# Nanobody design against a CopG family regulator

The target is a CopG family transcriptional regulator from Sediminispirochaeta, possibly just one of its domains.

Target sequence: MEKRLGFIGIIIENRNETAGKVQELLTDFGDQIVCRTGVPYREKGLSVITLIVDTTTDALGSLTGKLGAIEGVSVKSSLAKK

Starting nanobody (numbered sequentially, as is the target): QVQLVESGGGLVQAGGTLKLSCAASGSIDSIIFMAWYRQAPGKQRELVASIDSRGSTDYADSVKGRFTISKDNAENTLYLRMNSLKPEDTAVYYCKAIKRVGNDQYKYWGQGTQVTVSS

The two are predicted to dock like this:
Amino acid sequence: MEKRLGFIGIIIENRNETAGKVQELLTDFGDQIVCRTGVPYREKGLSVITLIVDTTTDALGSLTGKLGAIEGVSVKSSLAKK
Amino acid sequence: QVQLVESGGGLVQAGGTLKLSCAASGSIDSIIFMAWYRQAPGKQRELVASIDSRGSTDYADSVKGRFTISKDNAENTLYLRMNSLKPEDTAVYYCKAIKRVGNDQYKYWGQGTQVTVSS
Repeated sequence: MEKRLGFIGIIIENRNETAGKVQELLTDFGDQIVCRTGVPYREKGLSVITLIVDTTTDALGSLTGKLGAIEGVSVKSSLAKK
Repeated sequence: QVQLVESGGGLVQAGGTLKLSCAASGSIDSIIFMAWYRQAPGKQRELVASIDSRGSTDYADSVKGRFTISKDNAENTLYLRMNSLKPEDTAVYYCKAIKRVGNDQYKYWGQGTQVTVSS
């Protein structure tokens, strides 16, 4: 499977356990993350994480599925064509 | 649209075994994640076991070694085999699927199946 550059946007409701669960998943995916940026948005009780990744379709599906399964986490993602 | 239908719940004595099924139908080609959750009376719904598009599984600590998640891709059915059941496992068990279409995720729940473990 060929790796492609892509983007993942993660919106996290600020709950005691949620950020920790997200961090564990991103740590496990770490060798495929090109860039990570996090922005707290305390006024809305949210945090935003933006990733640039270099990954396969299957690995993207695995990570984003696990992230989206966490209560209070919303995920958008895409892979560039090349 | 994805429809999820759970079955296999029931009353069982402690130490017993049950196998839950979740049949998925509809537009299921883009499902990237499936899981079993449970909710005991007065508690929040919790993740029990999950399986992703690569077949990788994960389990809650409370069920590791006792429960096994699996998926039959030909029948589009998710299973949870529950061994060594305890009264603490009593809950409504829900099937969840996550589907990716374009950039967006869509989440689907079944209606749940009751599991009751008597002492």

All structures and binding effects here are computed, not measured.

## 1. N103S/Y106E

Q: In the binder's CDR3, N103 forms a backbone-to-backbone hydrogen bond with target S77, while Y106 has no steady contact. Does N103S/Y106E make the binder stick better?

A: Yes, predicted binding improves, and this mutant becomes the working design. S103 keeps the bond, E106 makes no steady contact, and binder R100 loses its hydrogen bonds to S77. The contacts do not explain the gain.

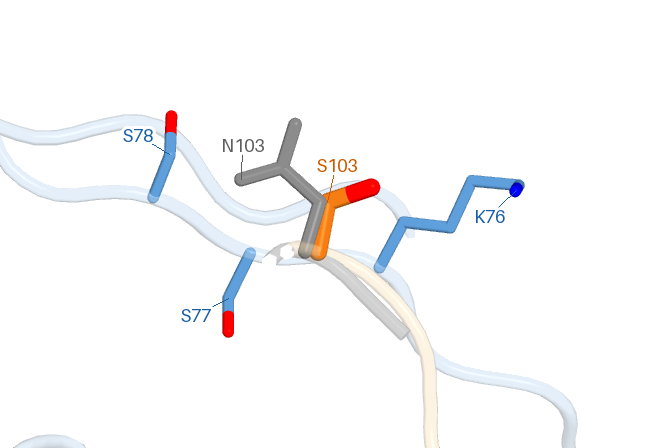
N103S near target K76, S77 and S78, with the old side chain gray, the new one orange and target residues blue. Here and below, any dashes link polar atoms that lie close in one sampled model; the discussion ignores those that don't recur across predictions.

## 2. S53Q/S103Q

Q: Binder S53, in CDR2, hydrogen-bonds to the backbone of target S62, and S103 to that of S77. Does S53Q/S103Q improve, impair or maintain binding?

A: It likely maintains binding, and is not kept. Q53 bonds to target D58 instead, while Q103 keeps its backbone bond and packs against S77 and S78. Gains and losses may cancel.

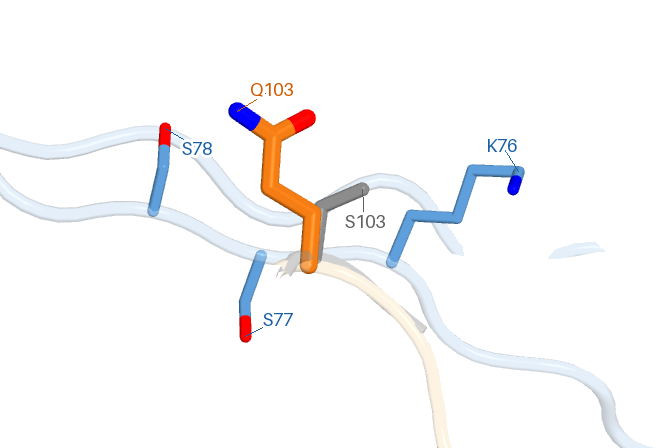
S103Q beside target K76, S77 and S78.

## 3. D104F

Q: Binder D104 forms a salt bridge with K76 on a target strand. In which direction does D104F push binding?

A: Downward, the prediction says, so D104 stays. F104 rests against K76, and binder K96 gains a hydrogen bond to the backbone of target A69. Apparently neither replaces the charge pair.

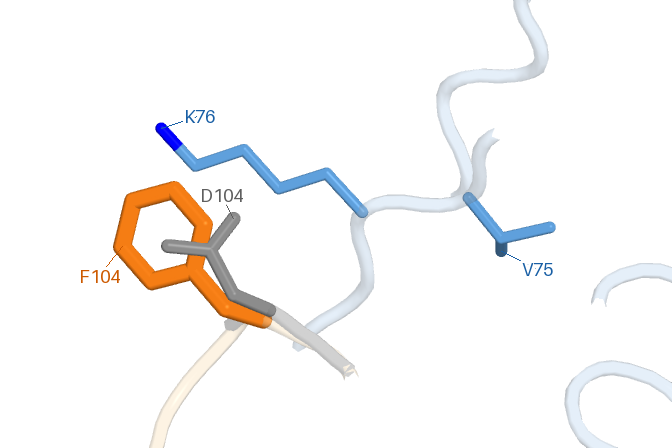
D104F with target V75 and K76.

## 4. F33R/K107T

Q: Binder F33, in CDR1, packs against the target's helical G65, K66 and A69. Binder K107 touches G68 and hydrogen-bonds to the backbones of G68 and V73. Does F33R/K107T strengthen binding?

A: No, predicted binding is far worse, and the mutant is dropped. It has no reliable placement on the target. Arginine may be repelled by K66, and threonine may fall short of lysine's partners.

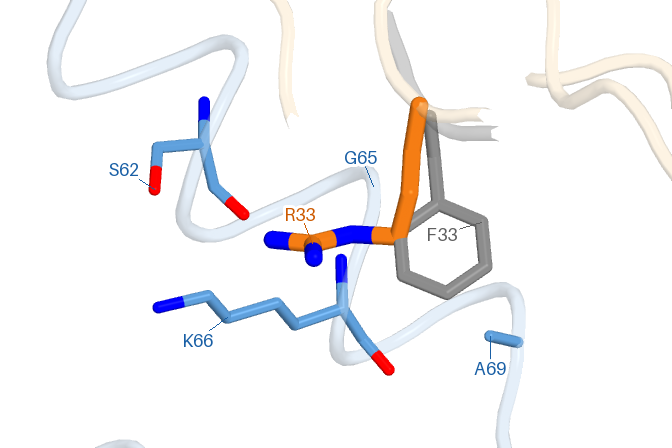
F33R overlaid on the earlier pose, with target S62, G65, K66 and A69.

## 5. D52Y/R100W

Q: Binder D52 packs against target S62 and K66, with a hydrogen bond to the first and a salt bridge to the second. Binder R100 only grazes T57, L60, G61 and S77. Will D52Y/R100W help, hurt or maintain binding?

A: It likely hurts greatly, and is discarded. How the mutant docks is uncertain. Lost charge pairing or crowding by either aromatic side chain could be responsible.

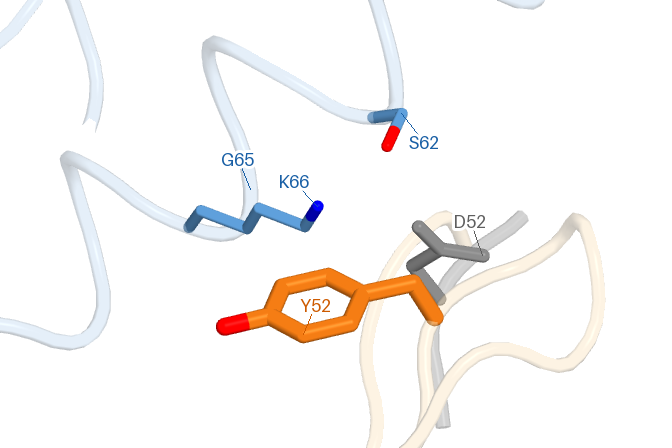
D52Y near target S62, G65 and K66.

## 6. I32S/S103T

Q: Binder I32, in CDR1, lies against target G61 and G65, while S103 bonds to the S77 backbone. Which way does I32S/S103T move binding?

A: Downward in the prediction, so neither change is kept. T103 retains the bond and packs on S77, but S32 reaches only G61. Binder I98 picks up G65, while CDR2 loses contacts with S62 and K66. Serine may be too small to cover the helix, though its effect is not isolated.

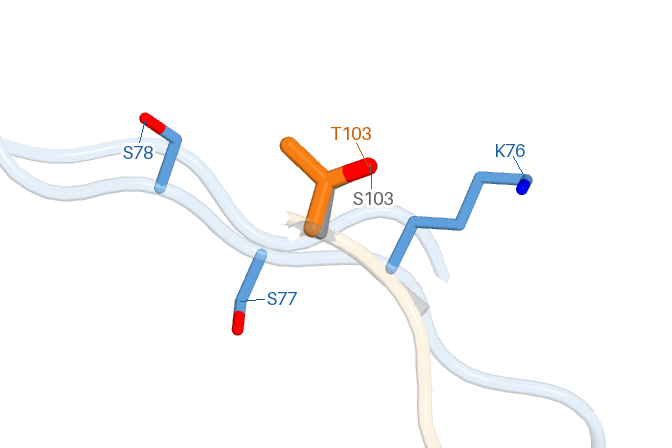
S103T beside target K76, S77 and S78.

## 7. F33T

Q: Binder F33 covers target G65, K66 and A69. Does F33T give a better grip?

A: No, predicted binding worsens, so F33 stays. T33 touches only G65. Binder S56 and D58 gain polar contacts with target K66, and D104 packs on K76, but contacts with G61 and S62 are lost. The broad ring probably helps seat the binder on the helix.

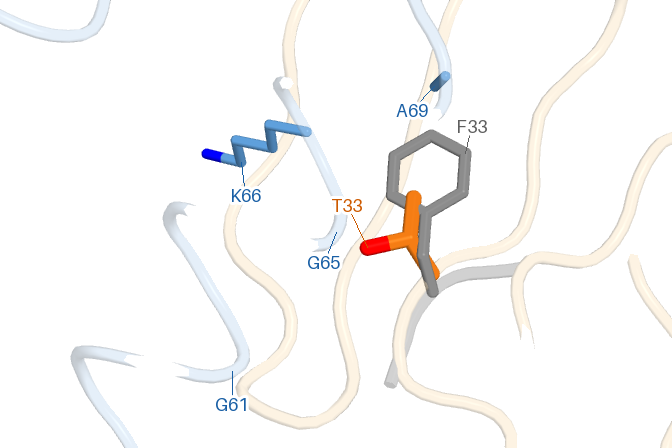
F33T with target G61, G65, K66 and A69.

## 8. S56I/Q105E

Q: Binder S56, in CDR2, just brushes target K66, and Q105, in CDR3, hydrogen-bonds to the backbone of T64. Does S56I/Q105E improve, impair or maintain binding?

A: It likely impairs binding severely, and is set aside. No dependable pose emerges. Glutamate cannot donate a hydrogen bond to a backbone carbonyl as glutamine can, although I56 may share the blame.

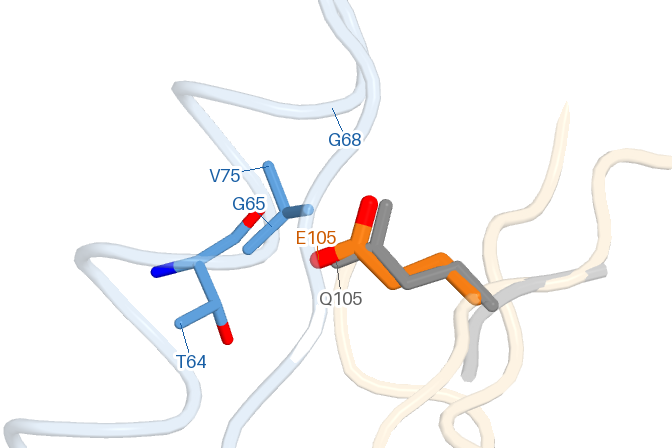
Q105E overlaid on the earlier pose, with target T64, G65, G68 and V75.

## 9. G102S

Q: Binder G102, in CDR3, makes only glancing contact with target S77. Where does G102S take binding?

A: Nowhere much: predicted binding stays put, and so does the working design. S102 is just as peripheral, which probably explains the indifference.

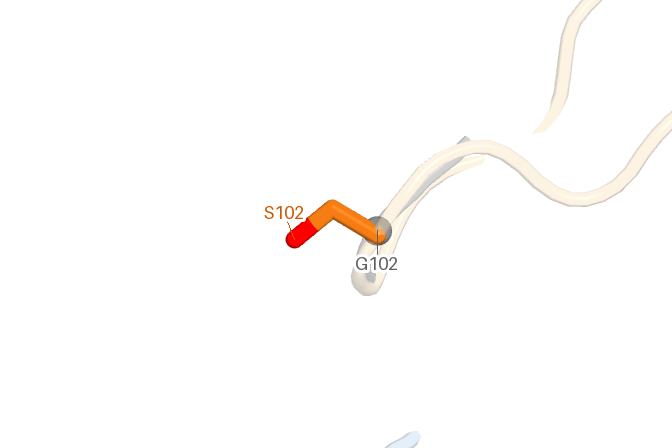
G102S, with no target residue close enough to draw.

## 10. S53N

Q: Binder S53 hydrogen-bonds to the backbone of target S62. Does S53N make the binder stick better?

A: Yes, predicted binding improves greatly, and this mutant becomes the working design. N53 bonds to the backbones of both target D58 and S62, and packs against G61 and S62. Its amide seems to have the right reach to bridge a helical turn, which the longer glutamine in mutant 2 does not do.

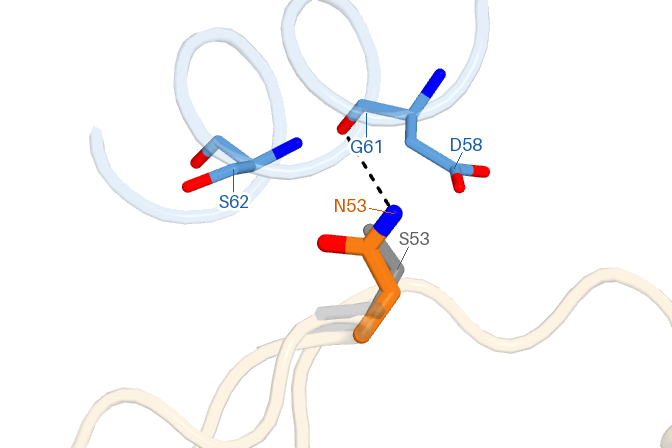
S53N with target D58, G61 and S62.

## 11. F33K/S103Q

Q: Binder F33 rests on target G65, K66 and A69, and S103 pairs with the S77 backbone. Will F33K/S103Q raise, lower or maintain binding?

A: It likely lowers binding sharply, and is not kept. The mutant cannot be placed with confidence. Since mutant 2 tolerates Q103, suspicion falls on K33, which removes the ring and brings positive charge near target K66.

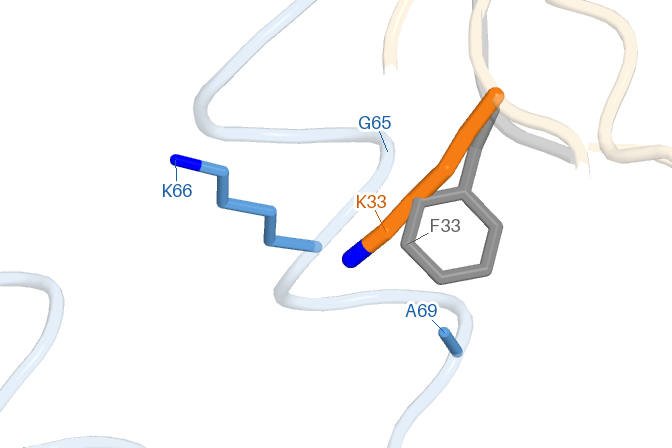
F33K overlaid on the earlier pose, with target G65, K66 and A69.

## 12. R54G

Q: Binder R54, in CDR2, packs against target D58, A59 and S62. In which direction does R54G push binding?

A: Steeply downward in the prediction, so R54 stays. G54 has no steady contact, and binder N53 loses both backbone hydrogen bonds and its packing on G61. Arginine probably holds its neighbor in place as well as covering the helix.

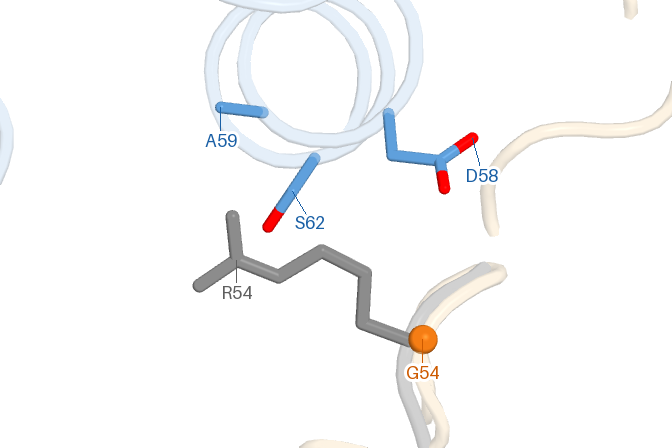
R54G near target D58, A59 and S62.

## 13. N53H/R54G

Q: Binder N53 bridges the backbones of target D58 and S62, and R54 packs alongside on D58, A59 and S62. Does N53H/R54G tighten binding?

A: No, predicted binding is far worse, and the mutant is dropped. H53 bonds to and packs against target D58 only, and G54 makes no lasting contact. R54G alone already causes a large drop, so histidine's own effect is unclear.

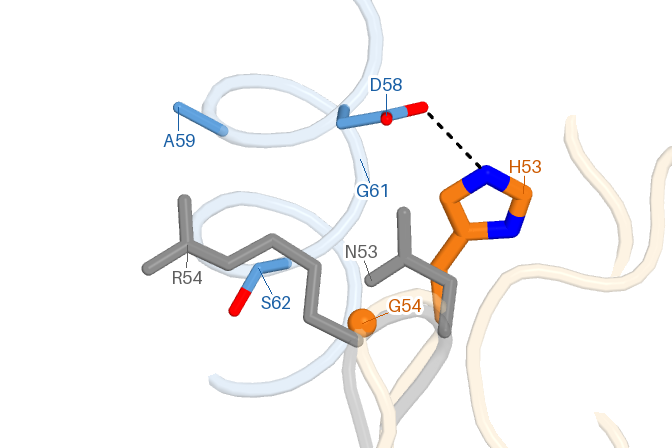
N53H/R54G with target D58, A59, G61 and S62.

## 14. Q105K

Q: Binder Q105 hydrogen-bonds to the backbone of target T64. Does Q105K improve, impair or maintain binding?

A: It likely impairs binding heavily, so Q105 stays. No trustworthy pose is found. Taken with mutant 8, this suggests that the site suits a neutral amide better than either charge.

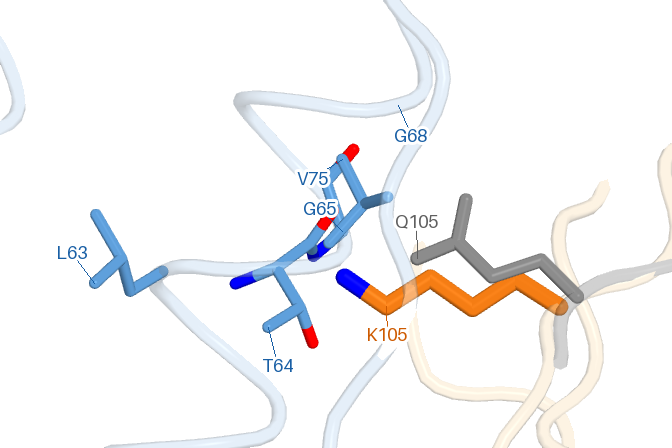
Q105K overlaid on the earlier pose, with target L63, T64, G65, G68 and V75.

## 15. D52Q/N53P

Q: Binder D52 bonds to target S62 and pairs with K66, while N53 bonds to the D58 and S62 backbones. Which way does D52Q/N53P move binding?

A: Far downward in the prediction, so it is discarded. Q52 keeps the hydrogen bond and packing but not the salt bridge, and P53 has no steady contact. Binder I32 and R54 also lose packing. Both the missing charge and proline's inability to donate hydrogen bonds may matter.

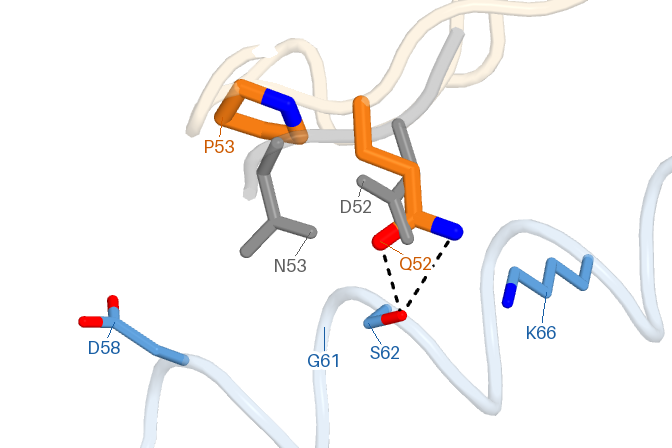
D52Q/N53P with target D58, G61, S62 and K66.

## 16. I32N/R54S

Q: Binder I32 covers target G61 and G65, and R54 covers D58, A59 and S62. Does I32N/R54S make the binder hold on better?

A: No, predicted binding is far worse, and neither change is kept. N32 touches only G61, S54 has no stable contact, and binder N53 again loses both backbone bonds. The resemblance to R54G points toward position 54, though N32 may contribute.

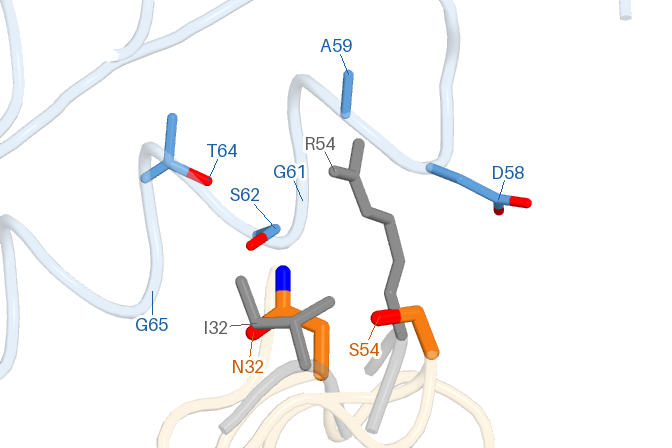
I32N/R54S with target D58, A59, G61, S62, T64 and G65.

## What the target wants

The best design is mutant 10, carrying S53N/N103S/Y106E. Its modelled interface is confident, and its predicted binding is far better than the starting design's.

Final sequence: QVQLVESGGGLVQAGGTLKLSCAASGSIDSIIFMAWYRQAPGKQRELVASIDNRGSTDYADSVKGRFTISKDNAENTLYLRMNSLKPEDTAVYYCKAIKRVGSDQEKYWGQGTQVTVSS

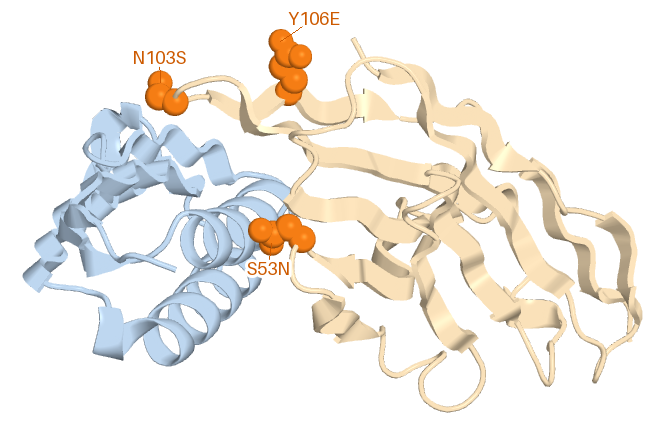
The final complex, with the target pale blue, the binder pale orange and side chains that differ from the start as orange spheres.

The predictions favor a binder that covers the target's helix from D58 to A69. In CDR2, that means an acidic residue at 52 for target K66, asparagine at 53 for the helix backbone, and a long arginine at 54 beside it. In CDR1, bulky nonpolar I32 and F33 suit the glycine-rich surface, with CDR3's I98 covering target G68 and A69.

Elsewhere in CDR3, they favor an acidic residue at 104 for target K76 and neutral glutamine at 105 for the T64 backbone. Binder K107 bonds to the G68 backbone but is never changed alone. Position 103 pairs with target S77 through its backbone and seems more permissive, as does peripheral 102.

The predictions argue against shrinking binder residues 33 or 54 and against removing the charge at 104 or introducing one at 105. Less certainly, since the evidence comes from paired changes, they disfavor smaller polar residues at 32, positive charge at 33, loss of the acid at 52 and proline at 53.